The target is a bAvd-like domain-containing protein from Bacteria candidate phyla, and the sequence shown may be one domain of it. Its site is a mostly helical surface that mixes nonpolar side chains with polar and charged ones.

Target sequence: MIHKIYELYKSFHDFLRLFPKSEKYSLGQKIENTILEILEFSLQAASASKQEKTALLKTTDIKLNLLKILIRLANEIKAIDNKKYLILQEKLQEIGKMIGGWMRYLN

Starting minibinder, 75 residues: MNLERATSTLIMLLKTKARFGRIFAMMAEDGAITNPNDDPDDIEEIFLLYRILLKDIAEQVKIYKRAVEEDRRNS

Backbone model:
């Protein structure tokens, strides 16, 4: 899971360079920061006690859902094309399945 | 890769390492697999990320140095 979030971050960093100036330091920056937060919470969850893991993973899942909305918006305003959007969406779906599986295992 | 892109990517990787440095330092000190209260698969994920990040940084340093040399020759 954590490795997949890191690969997502590297992919988005490359795409961010091609954002129009009007969105780069607003929507683009928000997306990048949200990916870093997801990575941070997932690292914290991996090193946390079993009791703390569930709360951290719930936060990670909430931020992942926000990230999906922001990436859809970026595609709708044409900051990323359909090809880049599909690459990111595929990674997001995989990460979402991994988070859901981890939370079910802990219950 | 031109100098601007090489620099931006290197900075991004170094910031990632710095931001998560406390978690990585904990793994280096405690020997993550020896803690009976931690899930060893979860701890191995942190080690995997750290190794990949260090490899990416080392490669990007090589790319950056080449970009600096090319920029110097063109100036």
């Amino acid at each position: 899971m954590i490795h997949k979030i890191y690969e997502l971050y590297k992919s988005f960093h490359d795409f961010l360079r091609l954002f129009p100036k009007s969105e780069k330091y607003s929507l683009g920056q928000k997306i990048e920061n949200t990916i870093l937060e997801i990575l941070e919470f997932s690292l914290q969850a991996a090193s946390a006690s079993k009791q703390e893991k569930t709360a951290l993973l719930k936060t990670t899942d909430i931020k992942l859902n926000l990230l999906k909305i922001l990436i859809r918006l970026a595609n709708e305003i044409k900051a990323i094309d359909n090809k880049k959007y599909l690459i990111l969406q595929e990674k997001l779906q995989e990460i979402g399945k991994m988070i859901g599986g981890w939370m079910r295992y802990l219950n | 890769m031109n100098l601007e892109r090489a620099t931006s990517t290197l900075i991004m990787l170094l910031k990632t390492k710095a931001r998560f440095g406390r978690i990585f330092a904990m793994m280096a000190e405690d020997g993550a697999i020896t803690n009976p209260n931690d899930d060893p698969d979860d701890i191995e994920e942190i080690f995997l990320l750290y190794r990949i990040l260090l490899k990416d940084i080392a490669e990007q340093v090589k790319i950056y140095k080449r970009a600096v040399e090319e920029d110097r020759r063109n100036s």

Every structure and binding verdict here comes from computation, not from experiment.

Binder helix 1 runs from target R17, H13 and Y9 to target E40, L43 and Q44. Helix 2 runs from target K53 and W102 to target Y6 and K10. Below, target residues are always marked as such, and all others belong to the binder. Each variant is made from, and compared with, the best design so far, called the parent.

Q: T9 on helix 1 grazes target H13, while L49 on helix 2 rests on target I2, Y6 and L43. Suppose someone swaps in T9E and L49S. Is that an upgrade for predicted binding?

A: No, a large downgrade. The binder can no longer be placed reliably. Serine may be too small to fill leucine's space, though either change could be responsible.

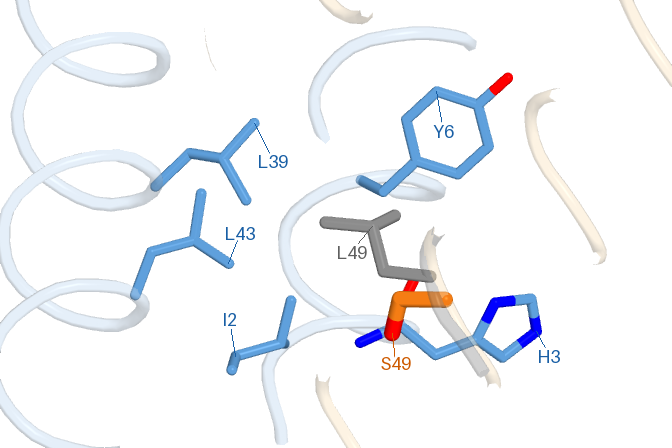
L49S near target I2, Y6 and L43, with the old side chain gray, the new one orange and target residues blue. The close-ups each come from a single predicted structure, whose polar contacts are dashed; the text follows the consensus of the predictions, so the two can differ.

Q: On helix 2, D42 touches target A46 and W102 and forms a salt bridge with target K53. E45 hydrogen-bonds to the backbone of target M1 and I2. Do D42Y and E45D improve predicted binding?

A: No, they make it far worse, leaving no dependable docked structure. Tyrosine lacks the charge for the bridge, and the shorter aspartate may not reach the backbone, but their effects are not separated.

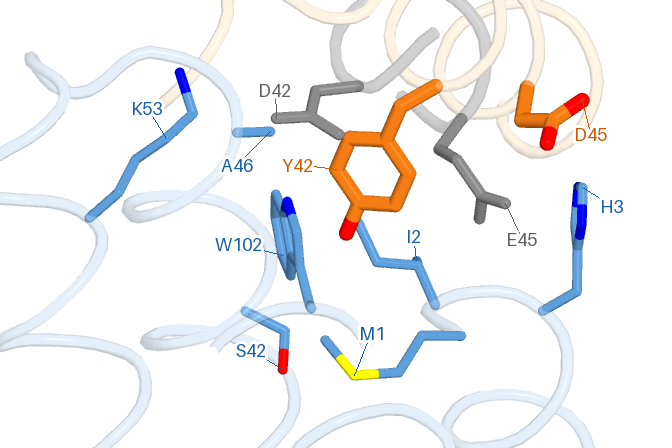
D42Y and E45D with target M1, I2, A46, K53 and W102.

Q: F20 on helix 1 lies against target L39, E40 and L43. Can you say whether F20W raises modelled binding?

A: It doesn't; it lowers it sharply, and the binder's position becomes uncertain. Tryptophan's double ring is probably too bulky for this spot.

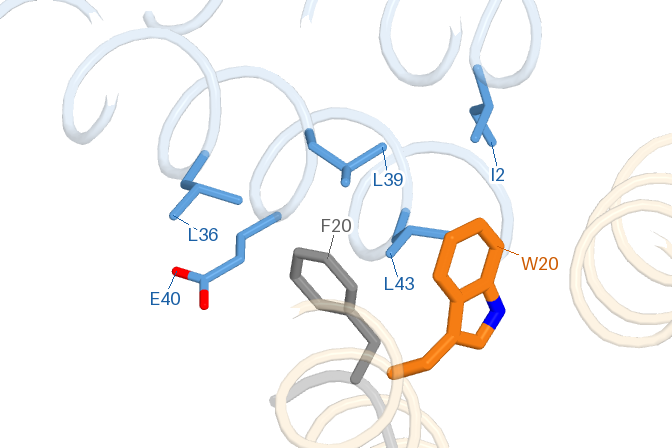
F20W beside target L39, E40 and L43.

Q: D42 pairs with target K53, and E45 bonds to the backbone at the start of the target chain. Is this binder improved by D42L and E45R?

A: It appears not; predicted binding worsens greatly, and no convincing complex forms. Both acids are gone, and arginine is probably a poor match for the positive end of a target helix.

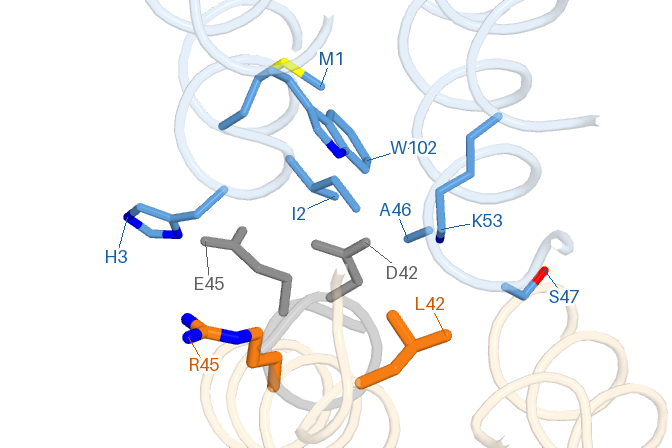
D42L and E45R laid onto the parent's pose, near target M1, I2 and K53.

Q: On helix 2, L49 contacts target I2, Y6 and L43, and I52 contacts target H3 and Y6. Suppose L49M and I52P go in. Is that an upgrade?

A: No, a steep predicted downgrade, with no trustworthy placement. Proline tends to break helices and is the likelier cause, although methionine is not tested alone.

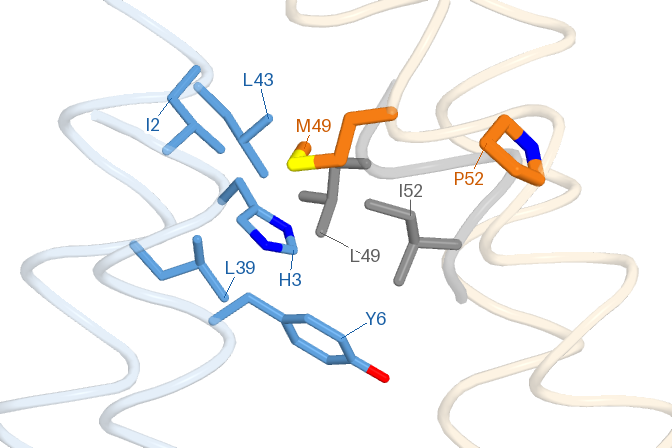
L49M and I52P laid onto the parent's pose, near target I2, H3 and Y6.

Q: R5 on helix 1 lies against the similarly charged target R17, and F20 meets target L39, E40 and L43. Do R5E and F20W improve computed binding?

A: No, they make it much worse, and the docking is unreliable. F20W does similar damage alone, so this says little about the charge reversal.

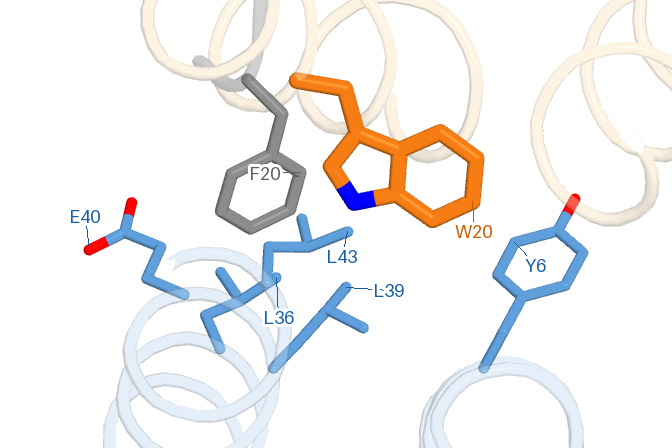
F20W among target L36, L39, E40 and L43.

Q: L48 on helix 2 has no consistent contact with the target. Can you say whether L48S raises predicted binding?

A: It does, by a lot. S48 hydrogen-bonds to target H3, while E45 loses its bond to the backbone of target I2. A small polar side chain probably suits the histidine better than leucine does. This variant becomes the parent.

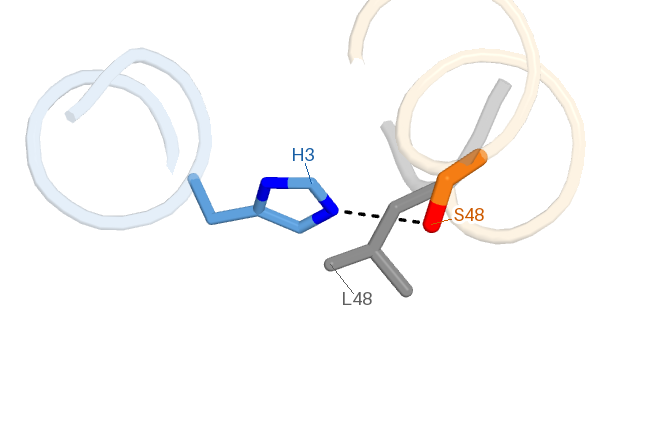
L48S next to target H3.

Q: R19 on helix 1 leans on target L36 and E40, forming a salt bridge with the latter. Is this binder improved by R19V?

A: It appears so; predicted binding rises. V19 touches both residues without the bridge, suggesting that compact nonpolar packing matters more here than charge. The parent now carries L48S and R19V.

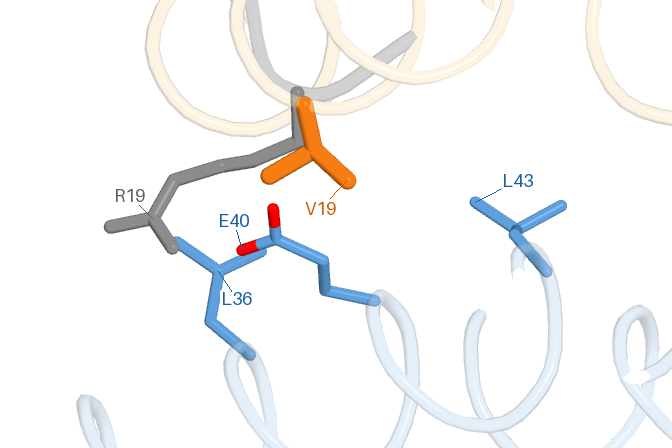
R19V with target L36, E40 and L43.

Q: D39, in a loop, makes no lasting target contact. Suppose someone swaps in D39Q. Is that an upgrade for modelled binding?

A: No, more of a wash. Q39 reaches target K53, but this peripheral contact seems to add little, and the change is not kept.

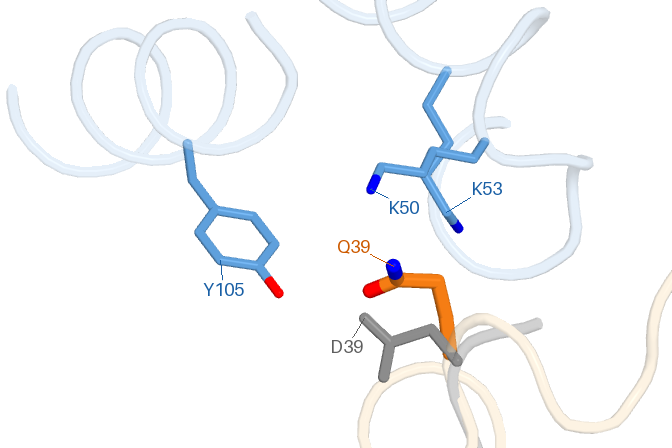
D39Q near target K50, K53 and Y105.

Q: In this parent, T9 hydrogen-bonds to target R17. Does T9K improve predicted binding?

A: No, it's roughly neutral. K9 lies against target H13 and makes a backbone hydrogen bond with it, perhaps an even trade for the lost bond. T9 stays.

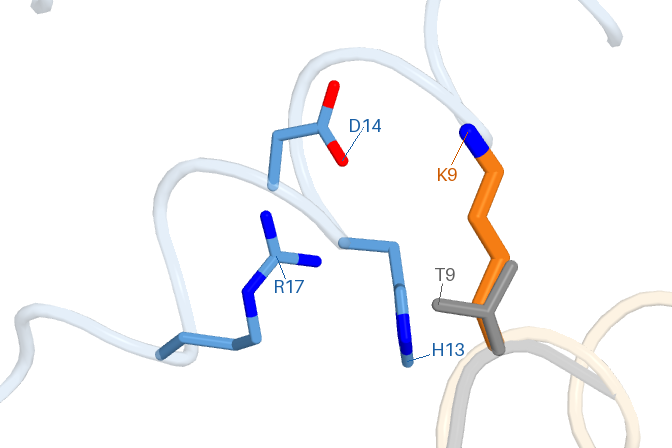
T9K beside target H13, D14 and R17.

Q: I23 on helix 1 sits against target L43 and Q44. Can you say whether I23V raises computed binding?

A: It doesn't; the prediction is about flat. The shorter valine keeps only target L43, which suggests that the contact with target Q44 is dispensable here. I23 stays.

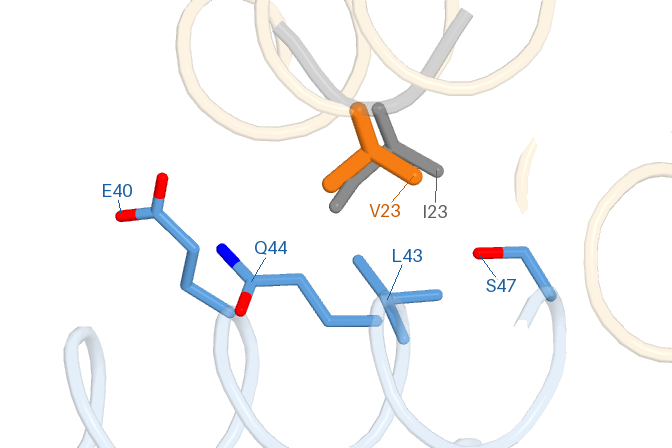
I23V with target L43 and Q44.

Q: L13 on helix 1 rests on target Y6. Is this binder improved by L13R?

A: It appears not; predicted binding worsens greatly. R13 only brushes target Y6 and K10. The likely costs are lost nonpolar cover for the ring and a positive charge near the lysine.

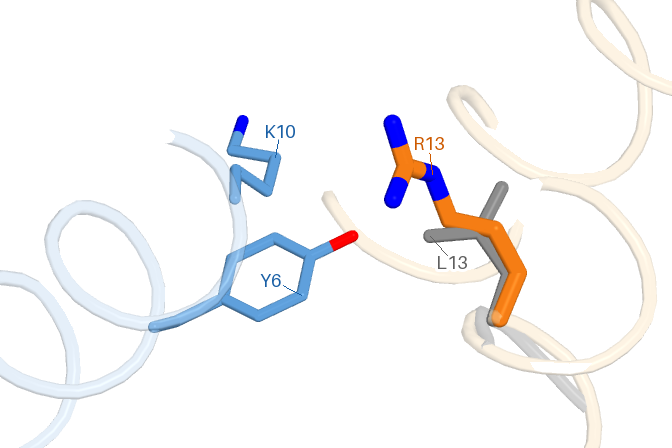
L13R near target Y6 and K10.

Q: R5 touches target R17 and makes a backbone hydrogen bond with it, despite their like charges. L49 now contacts target I2, H3 and Y6. Suppose R5E and L49Q go in. Is that an upgrade?

A: No, predicted binding is more of a wash, and the parent stands. E5 still touches target R17. Q49 keeps leucine's neighbours and hydrogen-bonds to target H3, while E45 and S48 lose their bonds to it. K15 gains a salt bridge with target E32 and contact with target L36, and V19 shifts from target L36 to target L39. Gains and losses may cancel.

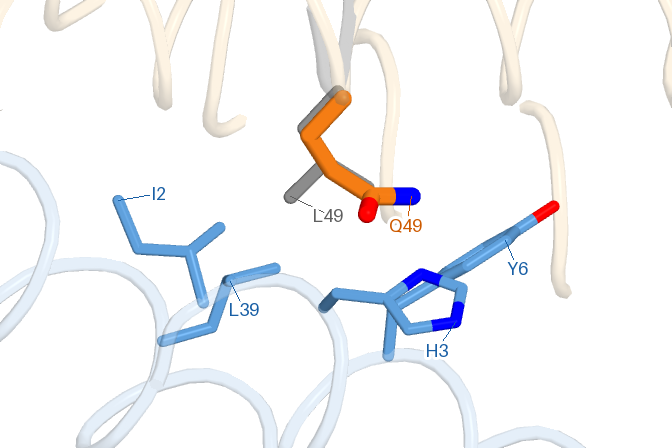
L49Q among target I2, H3 and Y6.

Q: In the parent, K15 on helix 1 only skims target Y9 and L36. Does K15Y improve modelled binding?

A: No, it makes it worse. Y15 merely grazes target L36, and target H13 loses its hydrogen bond with S8 while gaining bonds and packing with T9. These contacts don't clearly explain the decline.

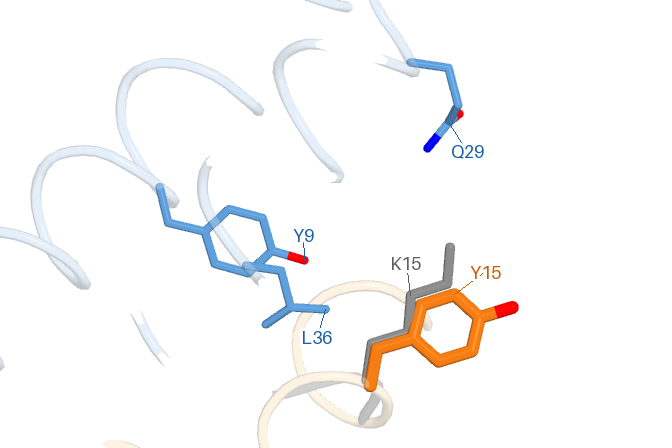
K15Y with target Y9, Q29 and L36.

Q: M12 on helix 1 nestles among target Y9, K10 and H13, and I43 on helix 2 touches target S47. Can you say whether M12W with I43L raises predicted binding?

A: It doesn't; it lowers it steeply. W12 meets target Y6 and Y9 and hydrogen-bonds to the latter, while L43 has no stable target contact. Target H13 again trades S8 for T9. The large ring may displace helix 1, but either change could be at fault.

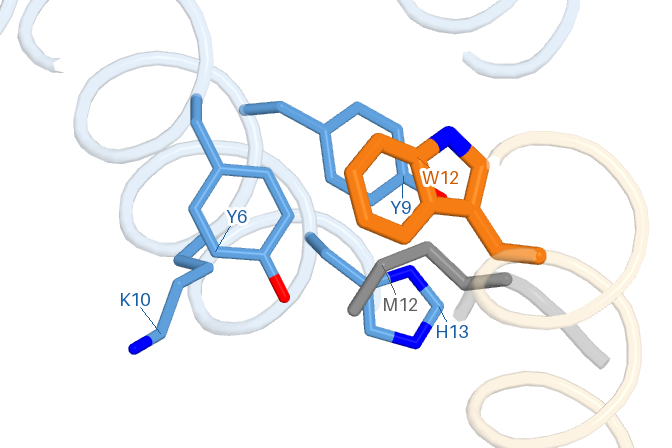
M12W among target Y6, Y9, K10 and H13.

Q: R5 still sits against the positive target R17, and loop residue D38 lightly touches target S49. Is this binder improved by R5E and D38V?

A: It appears so; computed binding rises. E5 stays against target R17, and V38 skims target A46 through S49. N37 gains a backbone-to-backbone hydrogen bond with target K50, and T9 a backbone hydrogen bond with target H13. Relief of charge repulsion, a better-seated loop or both may help. Both changes join the parent.

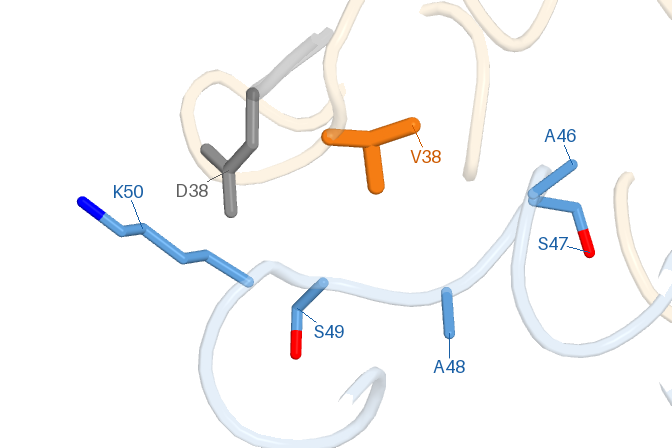
D38V alongside target A46 through K50.

Q: In the loop, N37 now bonds backbone to backbone with target K50. Suppose someone swaps in N37D. Is that an upgrade for predicted binding?

A: No, more of a wash. D37 adds contact with target S49 and keeps the bond, which presumably depends little on the side chain. N37 stays.

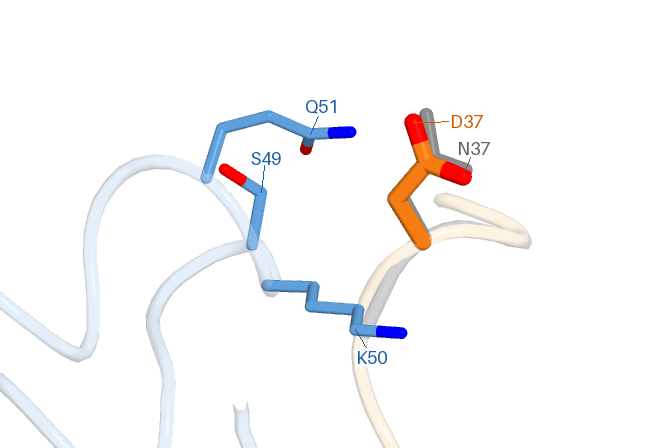
N37D near target S49, K50 and Q51.

Q: E45 on helix 2 now hydrogen-bonds to target H3. Does E45M improve predicted binding?

A: No, it makes it far worse. The binder docks differently, with M45 against target H3 and Y6. Methionine cannot replace glutamate's hydrogen bonding, which may help hold the helix in register.

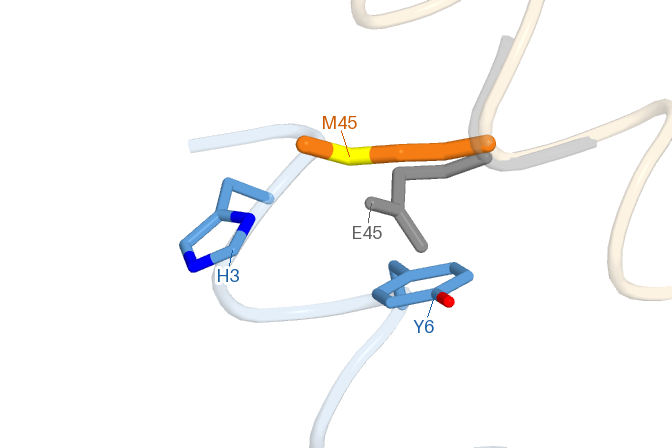
E45M with target H3 and Y6, the parent laid onto the variant's pose.

Q: R22 on helix 1 forms a salt bridge with target E40. Is this binder improved by R22K?

A: It appears not; predicted binding hardly changes. K22 keeps the bridge, so either positive side chain seems to serve. R22 stays.

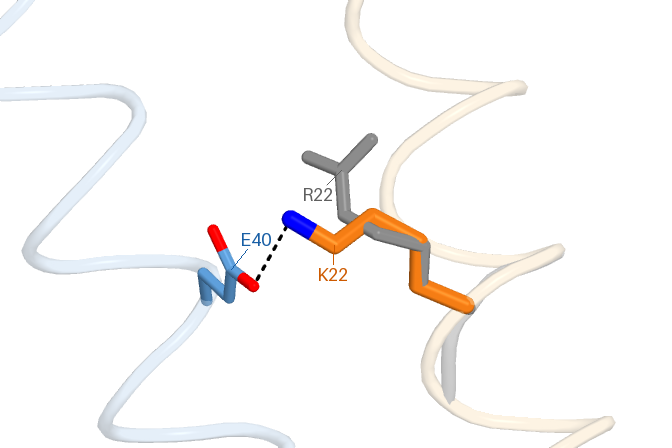
R22K beside target E40.

The best design overall carries R5E, R19V, D38V and L48S. Its predicted binding is far better than the starting design's, and its interface is modelled with confidence.

Final sequence: MNLEEATSTLIMLLKTKAVFGRIFAMMAEDGAITNPNVDPDDIEEIFSLYRILLKDIAEQVKIYKRAVEEDRRNS

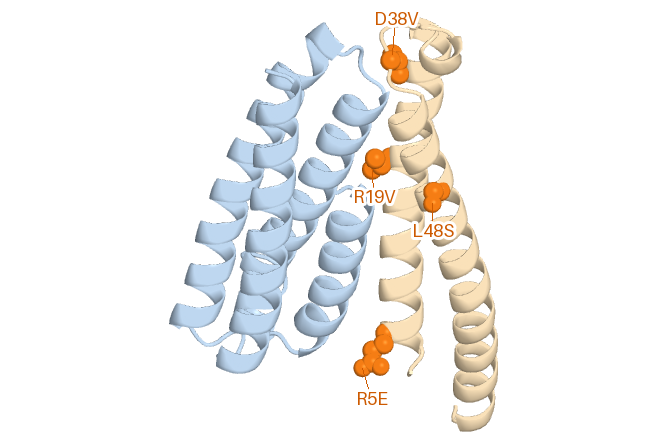
The whole final complex, with the target pale blue, the binder pale orange and side chains that differ from the start as orange spheres.

The predictions favor a snug nonpolar core: L13, L49 and L53 around target Y6, M12 against target Y9 and H13, and F20, I23 and I46 on target L43. Position 20 prefers phenylalanine to tryptophan, and position 19 prefers valine to arginine. Valine is tolerated at 23, as is glutamine at 49, at least alongside R5E.

Around that core, they favor matched polar partners. Target H3 is best served by a small hydrogen-bonding serine at 48 and a glutamate at 45. The best design also keeps acids at 42 and 56 opposite target K53 and K10, a positive residue at 22 opposite target E40, and S8 and T9 bonded to target H13. Glutamate at 5, facing target R17, and valine at 38, by the target loop, are favored as a pair.

The predictions argue against tryptophan at 20, arginine at 13, methionine at 45 and, less strongly, tyrosine at 15. On evidence from paired changes only, they also discourage proline within helix 2, serine at 49, tryptophan at 12 and losing the acid at 42.